# Designing an antibody Fv against UPF0435 protein AUC31_05210

The target was UPF0435 protein AUC31_05210, from Bacillales.

Target sequence: MDLSKQSPENVDFMIEEIKTKLRMVNVDAMKAEHFNTSEYEDLREIYEMVKNRDNFSPNEMQAIASELGSLRK

Starting Fv, numbered sequentially along each chain: VH: QVQLVQSGAEVKKPGSSVKVSCKASGGTSNSNIVSWVRQAPGQGLEWMGWIRTDDGTTNYAQKFQGRVIITADESSNTAYMELNSLKSEDTAVYYCAKEDFDYIGGGIISFIRGFAIWGQGTMVTVSS VL: DIVLTQTPLSLPVSLGDQASISCRSSQSLNDRKAIYRFHWYLQKPGQSPKLLIYKASNRASGVPDRFSGSGSGTDFTLKISRVEAEDLGVYFCSQSLENRRYTFGAGTKLELK

Here is the predicted structure of the unmutated complex.
């Protein structure tokens, strides 16, 4: 996956990977269509942080989810 | 904590180019983005662009588009800023800077979106 | 590009005074996003800028509690409850709303009367 190019497909990929890592179920509001193109680089930072870790505390999951929510439309 | 160390001061003639280096050392950073900001004597701060050091993606301020080239060498943890066709107006201190993430006790993460880490600055003087 | 207008450009004070610096953005996308992308820096003579306030109101590490930031939408304020000598210098506001494309205010010089 070449994330250096912004695309809706790359946004969907990153969101789904974050949801999987944080075990976020039934969160339709965390779909690519809910994110502006101006938020791509900030979303990618969350993704890169999350992909490099295997374990998250409940507080860490909540903080990451909150930051992700701040990027929504 | 990551430290950003820049190359030394330079004196250049109009029409020439300058390339400033910024080496990251001494710690771990959660961000792969390095920004460049300049400051002419007695003036404010002017963002020039950033590079994503892991894949080379760049974003340049419109004012510098076509004159600035930002590159990185991931193997040496060093970013570079090259400014071409220098004029006297390009006399400035050039900074590299990074955002960072902050971990608060109890497993809480705080995302700092401002430039928490700055290089020491590189004075570039353009004169005939 | 988003323009940040700082007022005043020069703020003469006596030590112990309360100081207030304003920064207005030319564009508002949404209050929450503006807050997340709005920061304040202090630059002392001969030094690199130092992050003072991030996300409009959070003090960076080591910043005394006499500094406070507030605001939303297009209007942001930095306050110093009791100015000390170490607070003198130039204050810059900044924003990075669109893919980390930064702009800065022109700066406010906090100086002794």
């Amino acid at each position: 996956m070449d994330l250096s190019k912004q695309s809706p497909e790359n946004v969907d990929f990153m969101i789904e990977e974050i949801k999987t890592k944080l075990r976020m179920v039934n969160v339709d509001a965390m779909k690519a269509e809910h994110f502006n193109t101006s938020e791509y680089e900030d979303l990618r930072e969350i993704y890169e942080m999350v992909k490099n870790r295997d374990n998250f505390s409940p507080n860490e999951m909540q903080a990451i989810a909150s930051e992700l929510g701040s990027l929504r439309k | 904590q990551v430290q950003l160390v820049q190359s030394g001061a330079e004196v250049k003639k109009p029409g020439s180019s300058v390339k400033v280096s910024c080496k990251a050392s001494g710690g771990t950073s959660n961000s792969n983005i390095v920004s460049w900001v300049r400051q002419a004597p007695g003036q404010g701060l002017e963002w020039m662009g950033w590079i994503r050091t892991d894949d080379g993606t760049t974003n340049y301020a419109q004012k510098f588009q076509g004159r600035v080239i930002i590159t990185a060498d991931e193997s040496s943890n060093t970013a570079y800023m090259e400014l071409n066709s220098l004029k006297s107006e390009d006399t400035a201190v050039y900074y590299c800077a990074k955002e960072d993430f902050d971990y608060i006790g109890g497993g809480i993460i705080s995302f700092i979106r401002g430039f928490a880490i700055w290089g020491q600055g590189t004075m570039v003087t353009v004169s005939s | 590009d988003i323009v940040l207008t700082q007022t005043p450009l020069s703020l003469p004070v006596s030590l112990g005074d309360q100081a207030s610096i304003s920064c207005r953005s030319s564009q508002s996308l949404n209050d929450r996003k503006a807050i997340y992308r709005f920061h304040w820096y202090l630059q002392k003579p001969g030094q690199s800028p130092k992050l003072l306030i991030y996300k409009a109101s959070n003090r960076a590490s080591g910043v005394p509690d006499r500094f406070s930031g507030s605001g939303s939408g297009t209007d942001f304020t930095l306050k110093i409850s009791r100015v000390e000598a170490e607070d003198l210098g130039v204050y810059f506001c900044s924003q990075s709303l669109e893919n980390r494309r930064y702009t800065f205010g022109a700066g406010t010089k906090l100086e002794l009367k």

Every structure and every effect on binding described here was computed, and none was measured.

## The CDR3 loops and their neighbours

The first mutant combined heavy Arg113→Leu with light Asn99→Asp. The arginine had formed salt bridges with target Asp42 and Glu67, while the asparagine had hydrogen-bonded to the target backbone at Thr37, Ser38, Tyr40 and Glu41. With both replacements in place, predicted binding was weaker than for the starting design, which remained the baseline. The complex could not be modelled reliably. Removing a positive charge and adding a negative one probably suited this acidic surface poorly, though either could have been responsible.

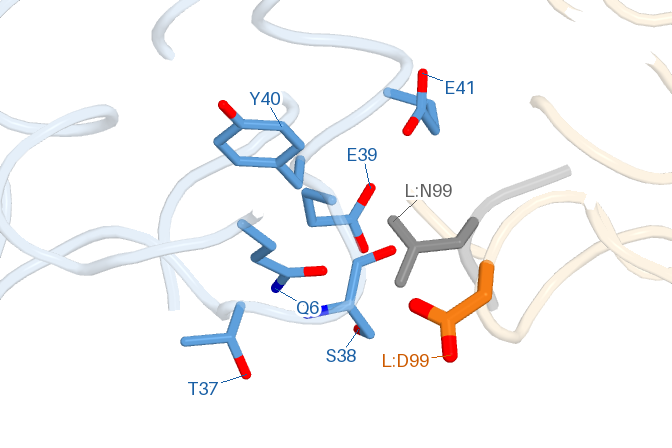
Light Asn99→Asp beside target Thr37 to Glu41, with the old side chain gray, the new one orange and target residues blue. Dashes in these pictures mark polar contacts in a single prediction; some don't hold up in repeat predictions, and the text doesn't count them.

Next came heavy Phe111→Leu with light Arg32→Glu. The phenylalanine had rested against target Met49, Ile64 and Glu67, and the arginine had touched Ser70 and the Gly69 backbone. The pair did not move predicted binding and was set aside. Leu111 retained only Glu67, and Glu32 found no lasting partner. New contacts elsewhere, including a salt bridge from heavy Arg52 to target Glu41, may have compensated.

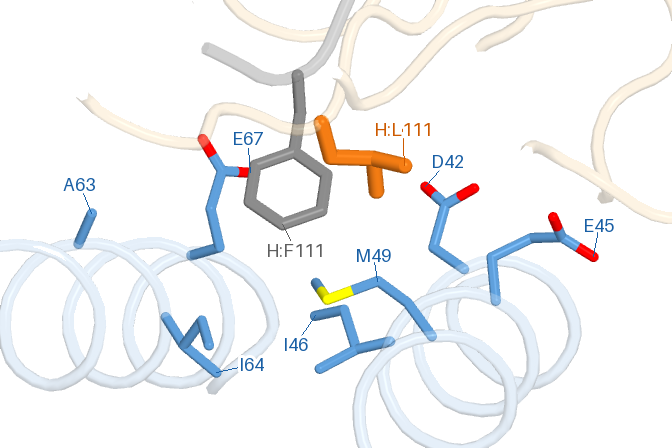
Heavy Phe111→Leu among target Ile46, Met49, Ile64 and Glu67.

Heavy Ile33→Phe was paired with heavy Arg52→Gly. The isoleucine had only grazed target Glu41, whereas the arginine had lain along Arg44 and bridged to Glu48. In the model, the replacements appeared to compromise binding, and they were dropped. No dependable placement emerged, so the contacts could not distinguish crowding by the new ring from the loss of the arginine.

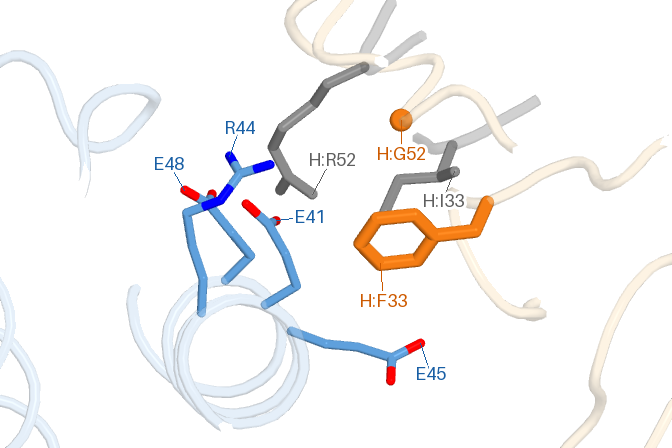
Heavy Arg52→Gly and Ile33→Phe near target Glu41, Arg44, Glu45 and Glu48.

Another mutant joined heavy Phe111→Met, at the site facing target Met49, Ile64 and Glu67, to light Glu98→Tyr, whose glutamate had leaned on target Ser38. Modelled in complex, it seemed no different as a binder and was not kept. Met111 settled against target Glu45, Ile46 and Glu67, and Tyr98 still met Ser38. Heavy position 111 apparently accepted several hydrophobic shapes.

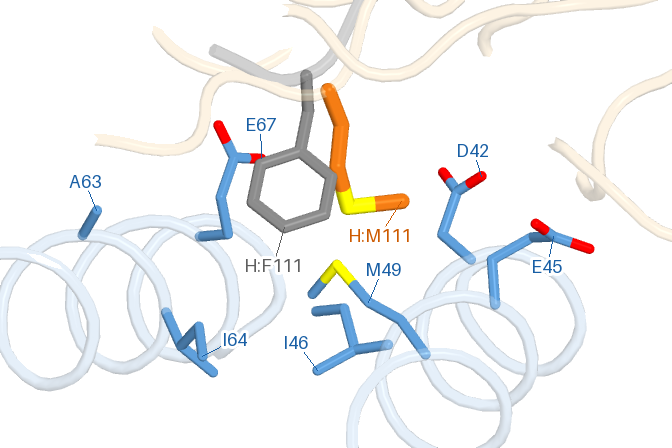
Heavy Phe111→Met with target Glu45, Ile46, Met49, Ile64 and Glu67.

Heavy Ile109→Pro was then tried with light Arg37→Lys. The isoleucine had contacted target Glu60 and Ile64, and the arginine had paired with Glu39 and Asp42. With these in place, computed binding was stronger, and the mutant became the baseline. Lys37 preserved both salt bridges, Pro109 lay against target Met49, and heavy Phe111 additionally reached Ile46. A reseated CDR-H3 might have helped, but neither replacement could be credited alone.

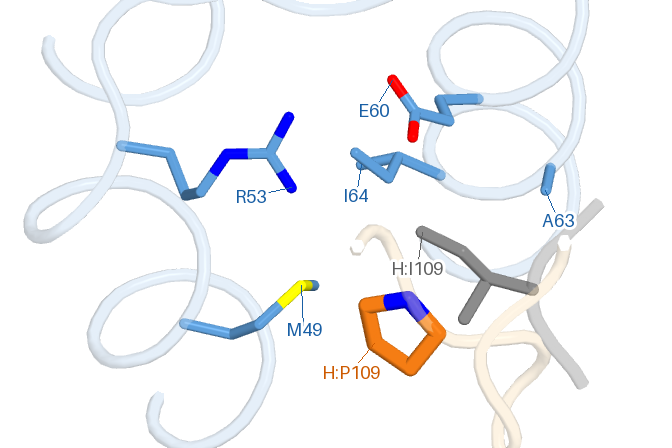
Heavy Ile109→Pro near target Met49, Glu60 and Ile64.

## Around target Asp42, Glu45 and Met49

Heavy Asn30→Tyr changed a CDR-H1 residue that had made no persistent contact with the target. This single replacement improved predicted binding and was carried forward. The tyrosine packed against target Met49, and heavy Tyr103 gained a hydrogen bond to Glu60. The larger ring presumably reached nonpolar surface that the asparagine could not cover.

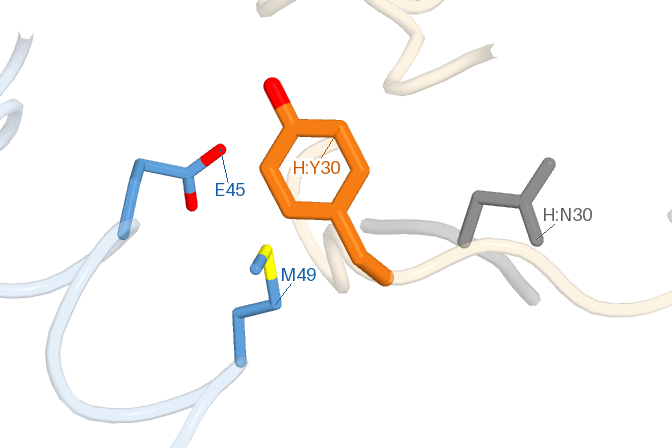
Heavy Asn30→Tyr beside target Glu45 and Met49.

Heavy Glu99→Arg came with light Arg100→Gln. The glutamate had sat near the like charge of target Asp42, while the arginine had bridged to Asp42 and Glu45. Together they appeared to boost modelled binding, and both joined the baseline. Heavy Arg99 now bridged to those two acids, light Gln100 hydrogen-bonded to both, and heavy Tyr30 gained a hydrogen bond to Glu45. Heavy Arg113 gave up target Asp42 but bonded to Ser70. The pair probably relieved a repulsion while keeping both carboxylates partnered.

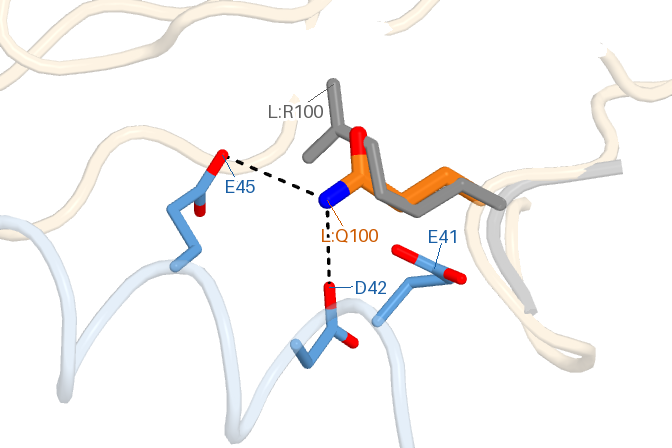
Light Arg100→Gln with target Glu41, Asp42 and Glu45.

## The light chain beside target Thr37 to Asp42

Light Tyr36→Arg replaced a ring that had rested on target Ser70. The modelled mutant seemed a weaker binder and was discarded. Arg36 kept Ser70 and added a salt bridge to target Glu39, but light Lys37 lost its bridge to Asp42, and light Lys33 no longer packed on Ser70 or Arg72. Another positive charge in an already basic loop may have displaced useful neighbours.

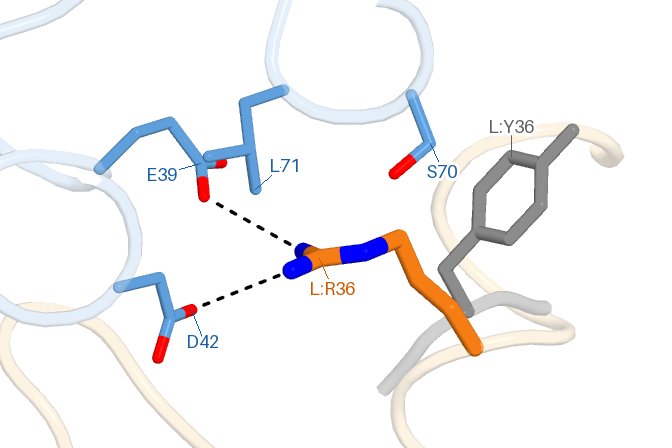
Light Tyr36→Arg near target Glu39, Asp42 and Ser70.

Light Asn99→Pro altered the residue that had gripped the target backbone between Thr37 and Glu41. With proline in place, predicted binding was far weaker, so the asparagine stayed. All the hydrogen bonds at this position vanished, leaving only packing against target Ser38. Proline has neither a side-chain amide nor a backbone NH, which likely explained the loss. The earlier aspartate had also lacked that amide, consistent with a need for its hydrogen-bond donor.

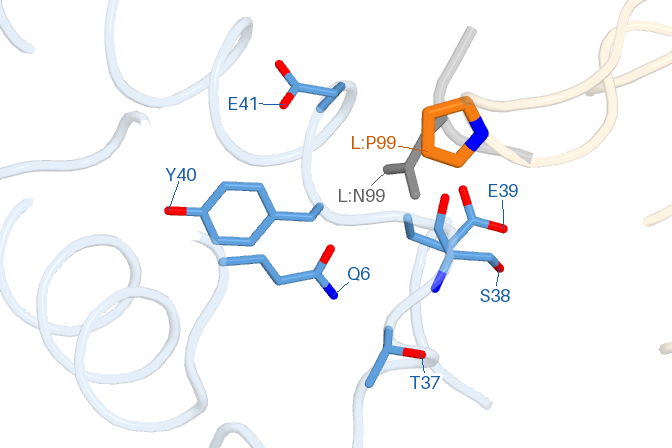
Light Asn99→Pro beside target Thr37, Ser38, Tyr40 and Glu41.

## CDR-H1 and CDR-H2

Heavy Ser31→Ile removed a hydroxyl that had hydrogen-bonded to target Glu45. It left computed binding about the same and was not adopted. Ile31 packed against Glu45, while heavy Tyr30 let go of that residue and touched target Arg53. The exchanged contacts were apparently of similar value.

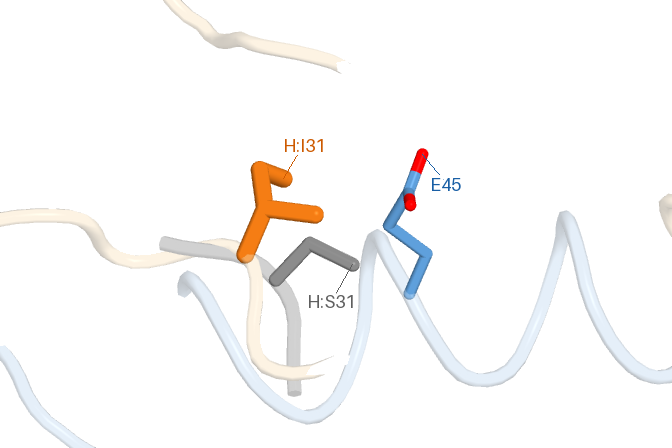
Heavy Ser31→Ile next to target Glu45.

Heavy Asp54→Gly took away a carboxylate that had lain close to target Glu48. In the model it appeared neutral, and the baseline stood. The glycine had no stable target contact. The repulsion it removed may have been mild, or the added flexibility may have cancelled the benefit.

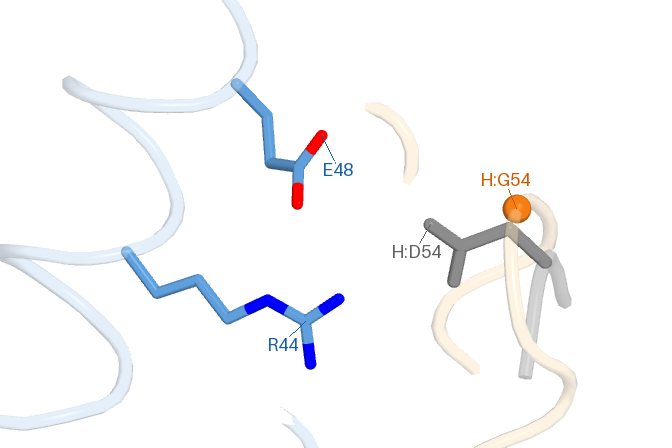
Heavy Asp54→Gly near target Arg44 and Glu48.

## The light-chain lysines

Light Lys37→Gln was combined with light Lys55→Ile. The former lysine had bridged to target Glu39 and Asp42, and the latter to Glu67. Modelled with the target, this mutant seemed a weaker binder, and both lysines were retained. Gln37 still hydrogen-bonded to its two acids, but Ile55 lost touch with the target. Giving up these charge pairs was the likely cost, although each lysine's share remained unknown.

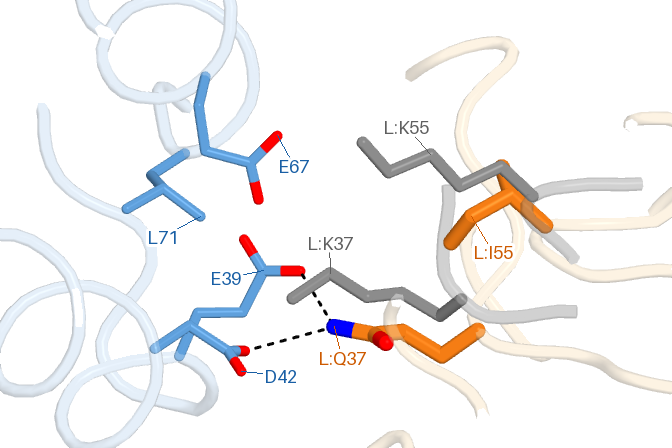
Light Lys37→Gln and Lys55→Ile with target Glu39, Asp42 and Glu67.

## The heavy loops at target Glu60 and Arg44

Heavy Pro109→Ile restored the starting residue where the proline had by then come to lie against target Asn59, Glu60 and Ala63. With isoleucine back, predicted binding matched the baseline, which kept its proline. Ile109 only brushed Ala63, and heavy Tyr30 and Tyr103 lost their hydrogen bonds to target Glu45 and Glu60. Proline therefore seemed dispensable in this background, leaving the source of the earlier gain unsettled.

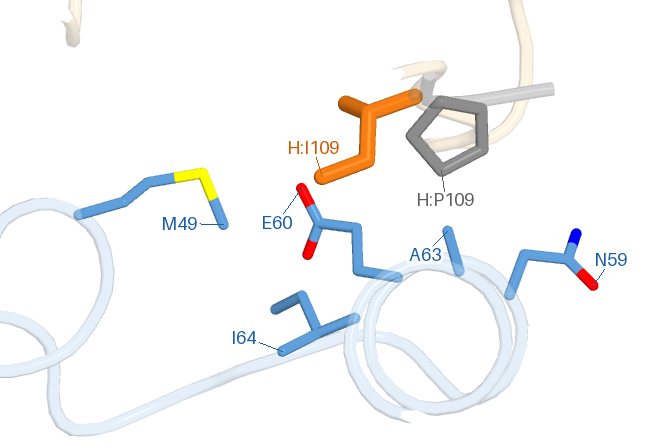
Heavy Pro109→Ile near target Asn59, Glu60 and Ala63.

Heavy Arg52→Asp was tested with heavy Tyr103→Lys. The arginine had bridged to target Glu41 while lying against the like-charged Arg44, and the tyrosine had packed on and hydrogen-bonded to Glu60. The pair did not shift modelled binding and was left out. Asp52 bridged to Arg44 but sat near target Glu48, and Lys103 scarcely reached Glu60. On this mixed patch, either charge at heavy position 52 apparently met both attraction and repulsion.

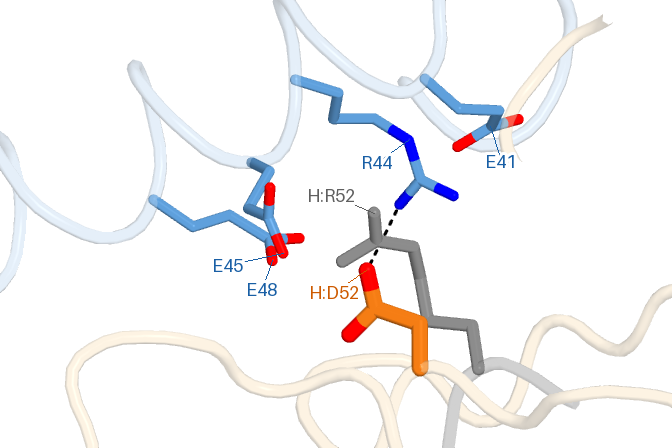
Heavy Arg52→Asp among target Glu41, Arg44, Glu45 and Glu48.

Heavy Tyr103→Asn changed that same partner of target Glu60 on its own. The replacement appeared neutral in the prediction and was not kept. Asn103 made only glancing contact with Glu60, suggesting, as the lysine had, that this interaction contributed little.

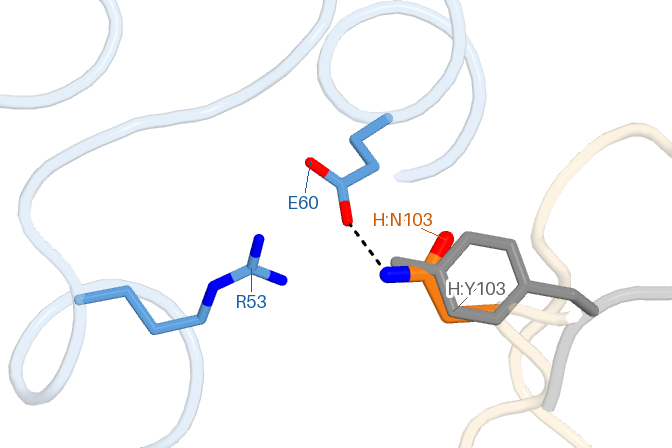
Heavy Tyr103→Asn near target Arg53 and Glu60.

## The resulting Fv

The best design carried heavy Asn30→Tyr, Glu99→Arg and Ile109→Pro, with light Arg37→Lys and Arg100→Gln. Its interface was modelled with confidence, and its predicted binding was far stronger than at the start.

Final sequence: VH: QVQLVQSGAEVKKPGSSVKVSCKASGGTSYSNIVSWVRQAPGQGLEWMGWIRTDDGTTNYAQKFQGRVIITADESSNTAYMELNSLKSEDTAVYYCAKRDFDYIGGGIPSFIRGFAIWGQGTMVTVSS VL: DIVLTQTPLSLPVSLGDQASISCRSSQSLNDRKAIYKFHWYLQKPGQSPKLLIYKASNRASGVPDRFSGSGSGTDFTLKISRVEAEDLGVYFCSQSLENQRYTFGAGTKLELK

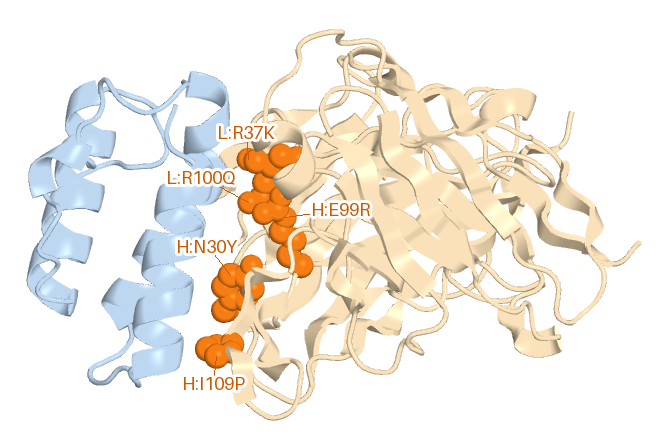
The whole final complex, with the target pale blue, the binder pale orange and side chains that differ from the start as orange spheres.

## What the target wants from a binder

The predictions favored well-placed positive charges and hydrogen-bond donors facing the target's acids. Heavy Arg99 and light Gln100 shared target Asp42 and Glu45, light Lys37 served Glu39 and Asp42, and light Lys55 and heavy Arg113 met Glu67. Evidence for these came from paired replacements. The clearest single preferences were asparagine at light 99, bonding to the target backbone from Thr37 to Glu41, and tyrosine at heavy 30, covering target Met49.

Heavy 111 accepted phenylalanine, leucine or methionine over the target's hydrophobic patch. Heavy 31, 54, 103 and 109 tolerated the alternatives tried, as did light 32 and 98 in combination, and heavy 52 could take aspartate.

The predictions argued against proline at light 99, and more tentatively against aspartate there, an acid at heavy 99, or heavy Phe33 together with Gly52. They also disfavored removing both light Lys37 and Lys55, or putting arginine at light 36, where a new salt bridge came at the expense of neighbouring contacts.